# A nanobody on the strands of yeast Ego2

The surface considered here, on the protein Ego2 of Saccharomyces cerevisiae, consists of β-strands and adjoining loops, including the start of the chain. It mixes aliphatic and aromatic side chains with polar and charged ones.

Target sequence: MEAEKQSDIKGTIAFDTHGNVIESTGVGSQRIEDIGDLSKVTLDAEGFAQVQGDSLLVHLYKRNDITLAVYTSAQ

Starting nanobody: EVQLVESGGGLVQPGGSLRLSCAASGFIFSFFDMSWVRQAPGKGLEWVAVISWDGGRTDYVDSVKGRFTISRDNAKKSLYLQMNSLRAEDTAVYYCARTVFFPGGGATLFILVRGQGTLVTVSS

Here is the predicted structure of the unmutated complex.
């Protein structure tokens, strides 16, 4: 770990490879429809990506066939 | 609902040791990275240590390296912090946190959930 940064987390979605919601919080519960597009995002070799939305930045992480999306404010 | 309950805090003299525990419930514990964060009186939150979901990787803030050891027991849904060679500046409320670390440009640690905290006071 090189640096610690706290961002304003607006919400989260965790989903499986079939698109089933495992958990959701905050704005993530209002954005379940994003799963279709998020599941198609190309991830790097460690399973990470970022997707810039309108006023939100989505941080993606996939491990063990579960994908976590963390929604933050665009900086 | 996600719950994190810290214990093991207390009053200890400089140079002493404490072991903090965190009991987790309401989520799949072994899926998430876990962290200890602390807040000294009148200060902001400081990340202390992180352990990966499988326990295979750990990292620490420089001020505690060599003195603190983070560990987890996925079968017991528990997170631990062994604190040795304690100093007055380690005085803080310590929080167990469900976290995720995102590498890449300016590496970011997200604190997704934290508990109520346990107080550690290091004083002669």
């Amino acid at each position: 770990m090189e640096a610690e940064k706290q961002s304003d987390i607006k919400g989260t979605i965790a989903f499986d490879t079939h698109g089933n919601v495992i958990e959701s919080t905050g704005v993530g519960s209002q954005r379940i429809e994003d799963i279709g597009d998020l599941s198609k995002v190309t991830l790097d070799a460690e399973g990470f990506a970022q997707v810039q939305g309108d006023s939100l930045l989505v941080h993606l992480y996939k491990r063990n066939d579960i994908t976590l999306a963390v929604y933050t404010s665009a900086q | 609902e996600v719950q994190l309950v810290e214990s093991g805090g207390g009053l200890v003299q400089p140079g002493g040791s404490l072991r903090l525990s965190c009991a987790a419930s309401g989520f799949i514990f072994s899926f998430f990275d876990m962290s200890w964060v602390r807040q000294a009186p009148g200060k902001g939150l400081e990340w202390v240590a992180v352990i990966s979901w499988d326990g295979g990787r750990t990292d620490y803030v420089d001020s505690v390296k060599g003195r603190f050891t983070i560990s987890r027991d996925n079968a017991k849904k528990s997170l631990y912090l062994q604190m040795n060679s304690l100093r007055a500046e380690d005085t803080a409320v310590y929080y167990c946190a469900r976290t995720v670390f995102f590498p890449g440009g300016g590496a970011t640690l997200f604190i997704l959930v934290r508990g109520q905290g346990t107080l550690v006071t290091v004083s002669s």

Every binding verdict is computed from a predicted structure, and neither is measured. Numbering is sequential along each chain and follows no antibody scheme. Substitutions are always in the nanobody and are made on the parent, the best design so far. The starting nanobody has no reliably predicted placement on Ego2.

## 1. F31W

In terms of predicted binding, F31W is a slight improvement, and this design becomes the parent. A defined complex emerges, with W31 in CDR1 resting against target Y61, R63, I66 and L68. Its backbone hydrogen-bonds to target R63, and its side chain to that residue's backbone. Indole offers a broader face than phenylalanine and an NH donor, which plausibly suit this patch.

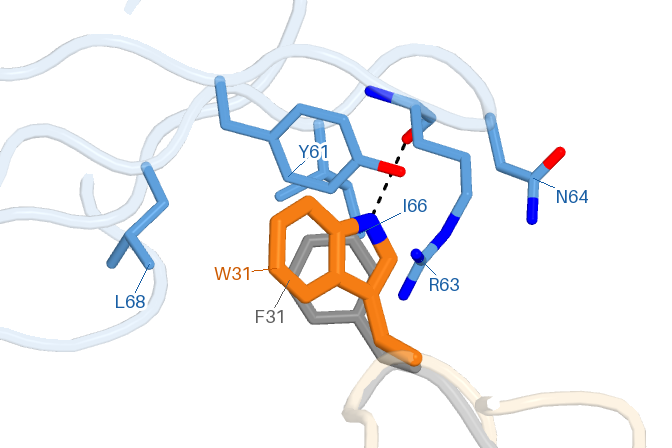
F31W, with the old side chain gray, the new one orange, and target Y61, R63, I66 and L68 blue. Throughout, dashed lines are the polar contacts of just the one model drawn; only those that persist from model to model count as bonds in the text.

## 2. F32R+W53N+P103F+T108Y

With F32R+W53N+P103F+T108Y, the modelled association seems to deteriorate. In the parent, W53 in CDR2 lies against target R63 and P103 in CDR3 against target F48, while binder F32 and T108 only graze the surface. The variant cannot be placed reliably, and no single substitution can be blamed.

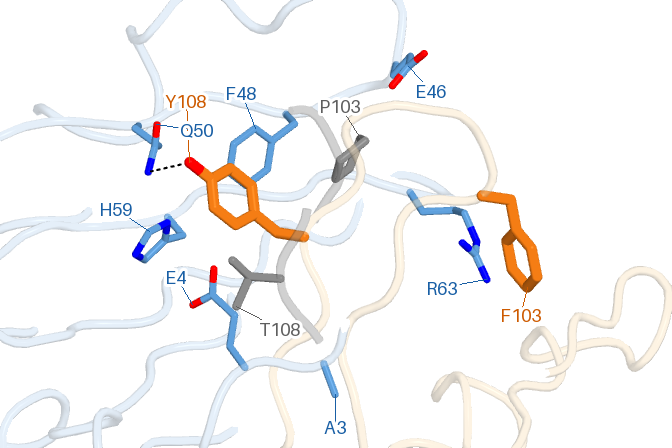
T108Y and P103F, with target A3, E4, E46, F48 and H59.

## 3. P103L

Our model estimates that P103L diminishes binding. Replacing the proline that meets target F48 leaves no dependable complex. Leucine is also nonpolar, so proline's compact shape or its restraint of the CDR3 backbone may be what matters.

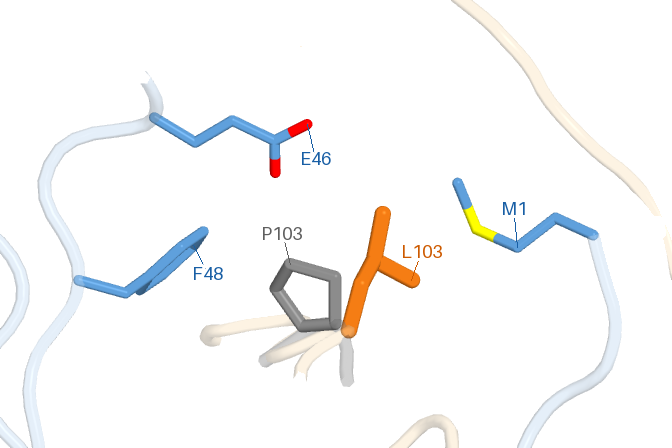
P103L, with target M1, E46 and F48.

## 4. W31F+F102L+A107L+F110Y

Once W31F+F102L+A107L+F110Y is made, the predicted interaction is preserved, and the parent stays. Binder F31 keeps tryptophan's neighbors but lacks its side-chain hydrogen bond. In CDR3, the smaller L102 holds target H59 and Y61 but releases F48 and L60, and Y110 trades target H59 and T72 for E4 and D8. Binder L107 remains peripheral. New packing by binder I28, F32 and W53 may offset the losses.

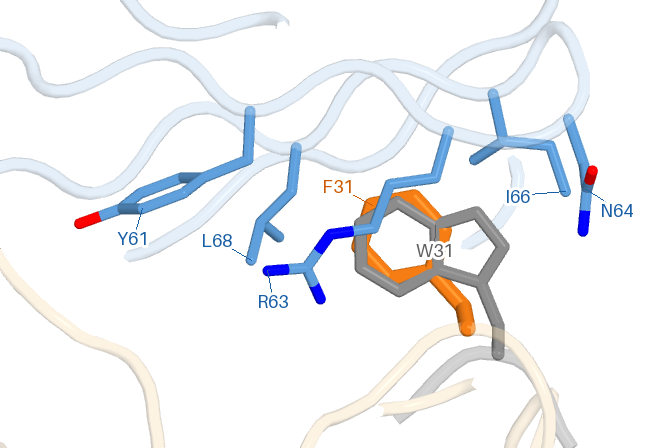
W31F, with target Y61, R63, I66 and L68.

## 5. W31F+F102L+T108Q+F110Y

For predicted binding, W31F+F102L+T108Q+F110Y is neither a gain nor a loss, and is not kept. The nanobody shifts, again without the indole hydrogen bond. Its L102 retains only target H59, its Q108 brushes target A3, and its Y110 meets target A3 and I9. CDR1 gains packing on target I22, I66 and L68, perhaps balancing what CDR3 gives up.

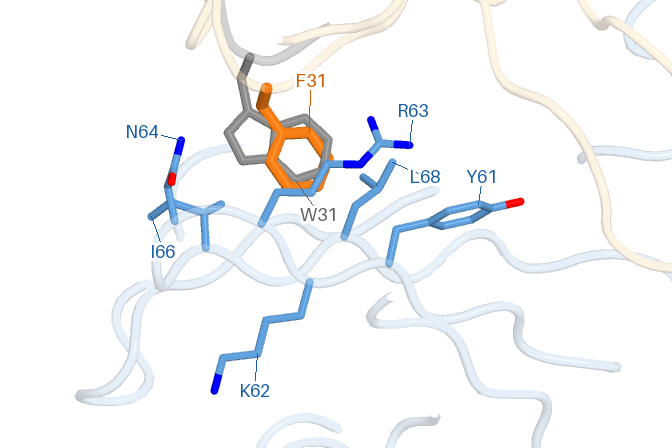
W31F, with target Y61, K62, R63, I66 and L68.

## 6. W31F+F110Y

With W31F+F110Y, the computed association appears to weaken. The parent's W31 bonds to target R63 and its F110 sits against target I9, H59 and T72, but the variant has no settled placement. Designs 4 and 5 tolerate this same pair, which suggests that their other substitutions compensate.

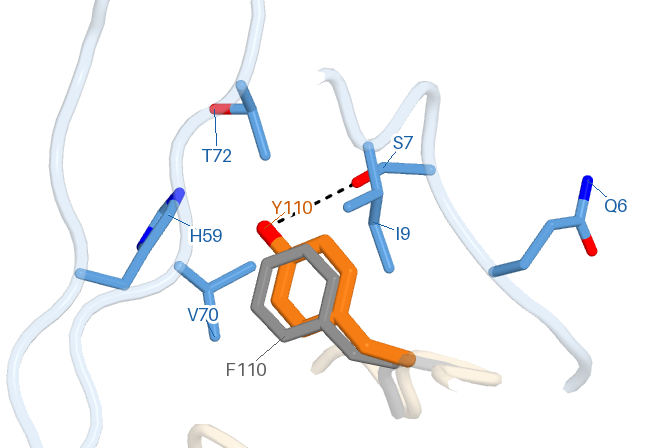
F110Y, with target I9, H59, V70 and T72.

## 7. F110L

F110L is estimated to reduce binding. Leucine keeps the hydrophobic character but removes the flat ring lying against target I9, H59 and T72, and no reliable complex results. Ring size or shape therefore seems important here.

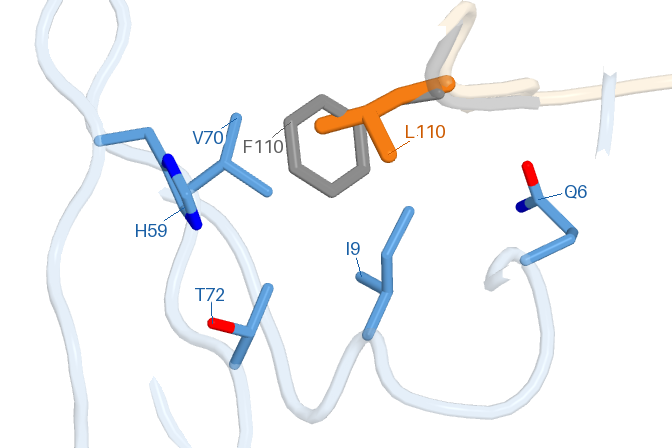
F110L, with target I9, H59, V70 and T72.

## 8. W31F+D33Y+A107L+F110Y

Once W31F+D33Y+A107L+F110Y is made, the modelled interaction is undermined. The parent's D33 and A107 only skim target R63 and E4, respectively, and the variant's placement is uncertain. The design includes the unfavorable pair from design 6, so the two bulkier additions need not be the cause.

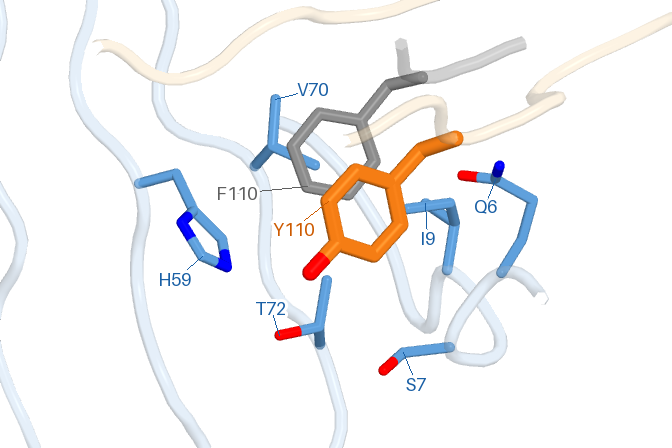
F110Y, with target Q6, S7, I9, H59 and T72.

## 9. R98Y+L109E

In predicted binding, R98Y+L109E is a step backward. R98Y removes a salt bridge from CDR3 to target E23, while L109E puts a negative charge at a position near target A3, E4 and K5. Lost attraction or added repulsion could contribute, but there is no trustworthy complex to inspect.

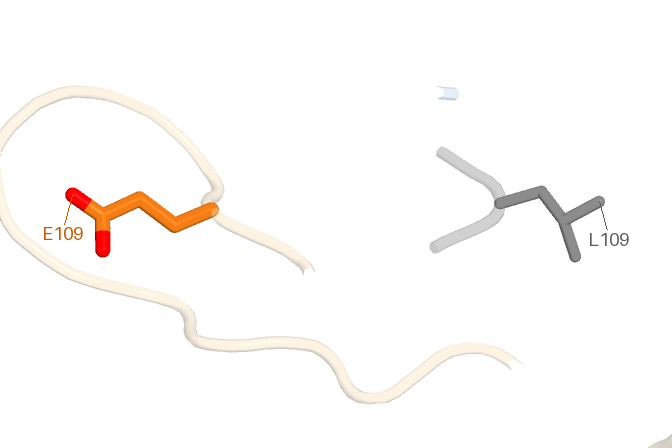
L109E, with the parent overlaid on the new pose and no target residue near enough to draw.

## 10. I111W

With I111W, the modelled association seems to hold, and the parent is retained. Isoleucine at this CDR3 position scarcely reaches target Q6 and I9, whereas the larger tryptophan presses on target I9, T12 and L68. The nanobody shifts, however: its F110 leaves target I9 and H59, and its P103 leaves target F48. Gains and losses apparently cancel.

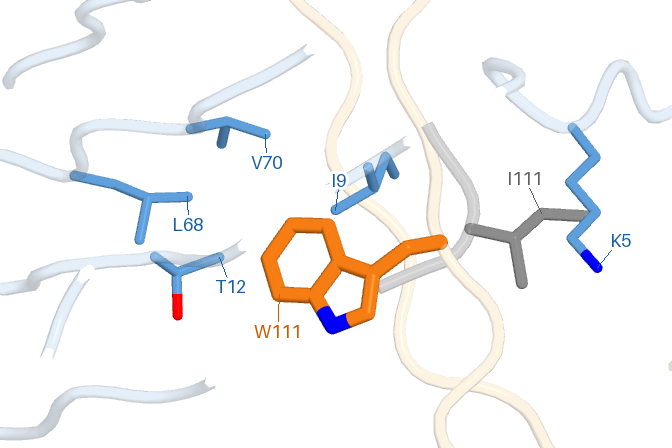
I111W, with target I9, T12, L68 and V70.

## 11. S30D+W31F

Our model estimates that S30D+W31F leaves binding about the same, and the pair is not carried forward. Binder S30 has no steady partner, but in a shifted complex the backbone of D30 hydrogen-bonds to target R63. This bond, and another from the backbone of binder A107 to target E2, may make up for the missing indole bond.

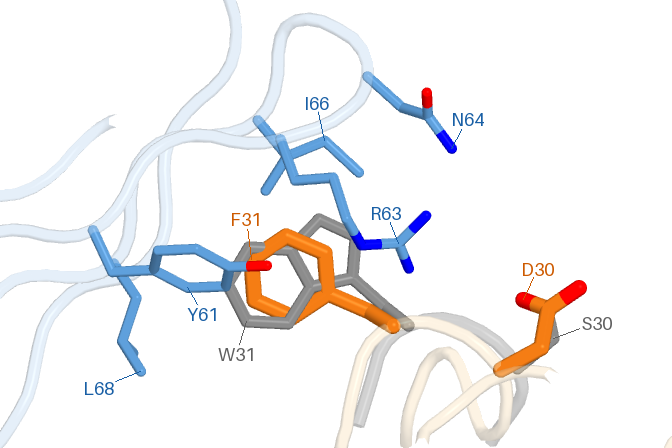
S30D and W31F, with target Y61, R63, N64 and I66.

## 12. T108Y+F110Y

Once T108Y+F110Y is made, the predicted interaction is strengthened, giving a new parent. Binder T108 hardly reaches target E4, whereas Y108 leans on target K5. Binder Y110 keeps the ring against target I9 and T72 and hydrogen-bonds to target H59, something a phenylalanine side chain cannot do. Binder P103 also gains target E46 and Y61. Earlier designs with F110Y, all lacking W31, show no gain, so the credit belongs to the pair in this setting.

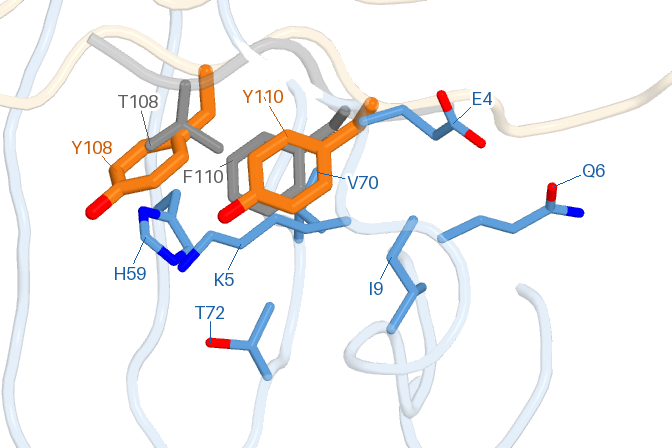
T108Y and F110Y, with target E4, K5, I9, H59 and T72.

## 13. F27N+F101P+A107N+I111L

In terms of computed binding, F27N+F101P+A107N+I111L is an improvement and becomes the parent. Binder F101 only grazes target M1 and Y61, while P101 accepts a backbone hydrogen bond from that tyrosine. Binder N27 and N107 stay marginal, and L111 keeps target E4 but not Q6. Elsewhere in CDR3, F102 leaves target F48, H59 and Y61 as P103 gains target H59 and L112 regains target V70. Proline may favor this loop arrangement, although its effect is not isolated.

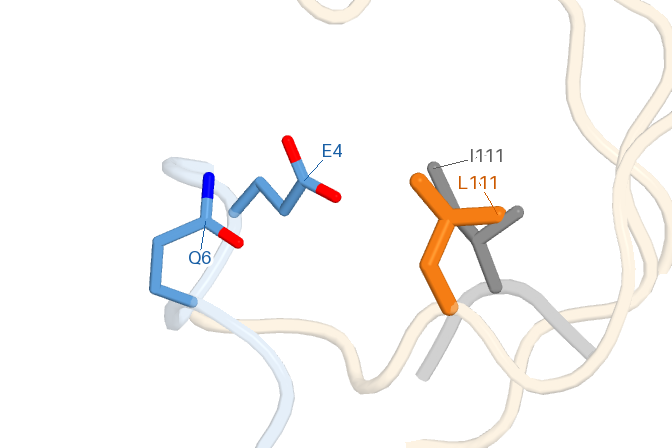
I111L, with target E4 and Q6.

## 14. W31F+Y108T

With W31F+Y108T, the predicted association seems to slip slightly. Binder F31 covers the same patch but loses the indole's hydrogen bonding to the backbone of target R63 and I66. Binder T108 meets target E4 where the tyrosine meets target A3. The largely preserved packing may explain why the cost is small.

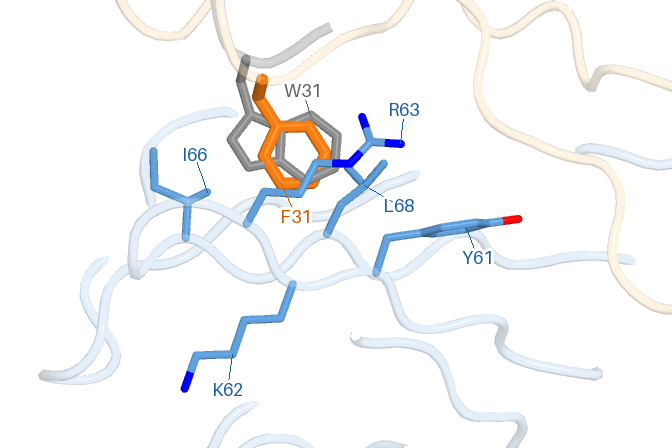
W31F, with target Y61, R63, I66 and L68.

## 15. I28W+D33Q+W53Y+P101F

Our model estimates that I28W+D33Q+W53Y+P101F greatly diminishes binding. All three CDRs change at points of contact: the parent's I28 touches target I22 and E23, its D33 forms a salt bridge with target R63, its W53 covers target R63 and N64, and its P101 bonds to target Y61. No reliable complex remains. Lost charge, altered bulk and a freer loop could each contribute.

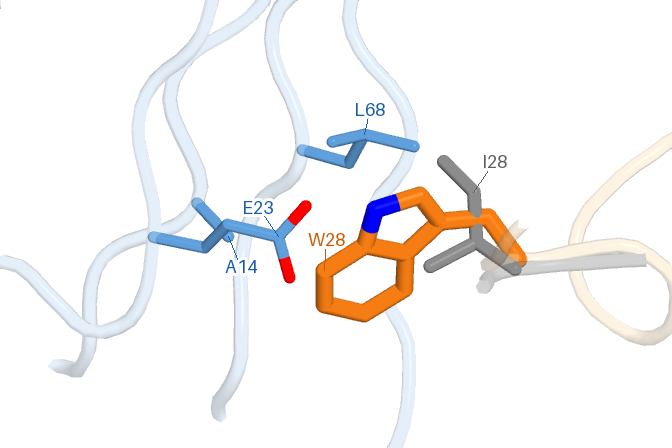
I28W, with the parent overlaid on the new pose beside target A14, E23 and L68.

## 16. N27I+N107I

Once N27I+N107I is made, the modelled interaction is probably weakened, and the parent stands. Two lightly engaged asparagines give way to isoleucines that rest on target I22 and M1. Other contacts rearrange, and binder W31 loses its bond to the backbone of target I66. With packing both gained and lost, the contacts do not clearly explain the result.

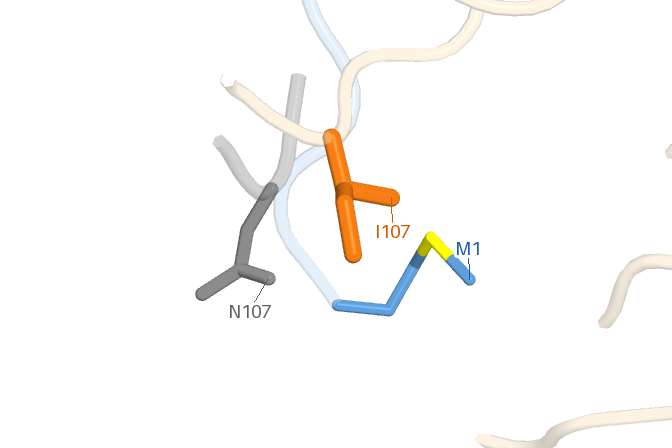
N107I, with the parent overlaid on the new pose beside target M1.

## What Ego2 asks of a binder

Design 13 is the best overall, carrying F27N+F31W+F101P+A107N+T108Y+F110Y+I111L. It is predicted to bind far better than the start, with moderate confidence in its modelled interface.

Final sequence: EVQLVESGGGLVQPGGSLRLSCAASGNIFSWFDMSWVRQAPGKGLEWVAVISWDGGRTDYVDSVKGRFTISRDNAKKSLYLQMNSLRAEDTAVYYCARTVPFPGGGNYLYLLVRGQGTLVTVSS

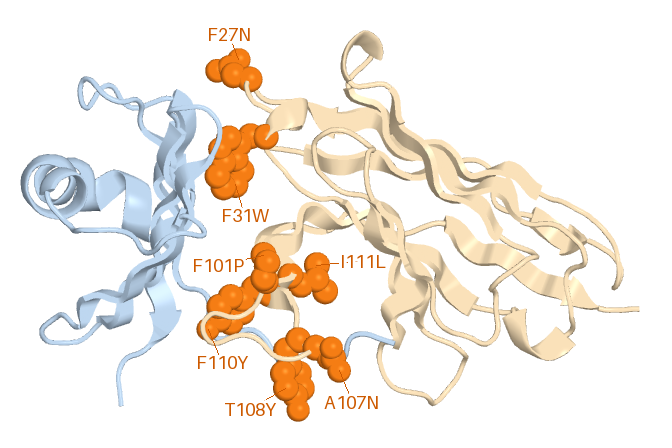
The whole final complex, with Ego2 pale blue, the nanobody pale orange and side chains that differ from the start as orange spheres.

The predictions favor two aromatic anchors. At binder position 31, tryptophan is slightly preferred to phenylalanine, covering target Y61, R63, I66 and L68 while donating to the target backbone. At binder position 110, a ring suits target I9 and H59, with tyrosine favored alongside binder W31 and Y108.

Around these anchors, the favored design pairs binder D33 with target R63 and binder R98 with target E23. Its I28, W53 and L112 supply nonpolar packing, and its prolines at 101 and 103 lie by target Y61 and H59.

The predictions discourage leucine at binder positions 103 and 110, as well as the combinations that remove either salt bridge or replace binder W53. Extra hydrophobic bulk at binder positions 27, 107 and 111 brings no predicted gain in the designs tried, even where it makes new contacts.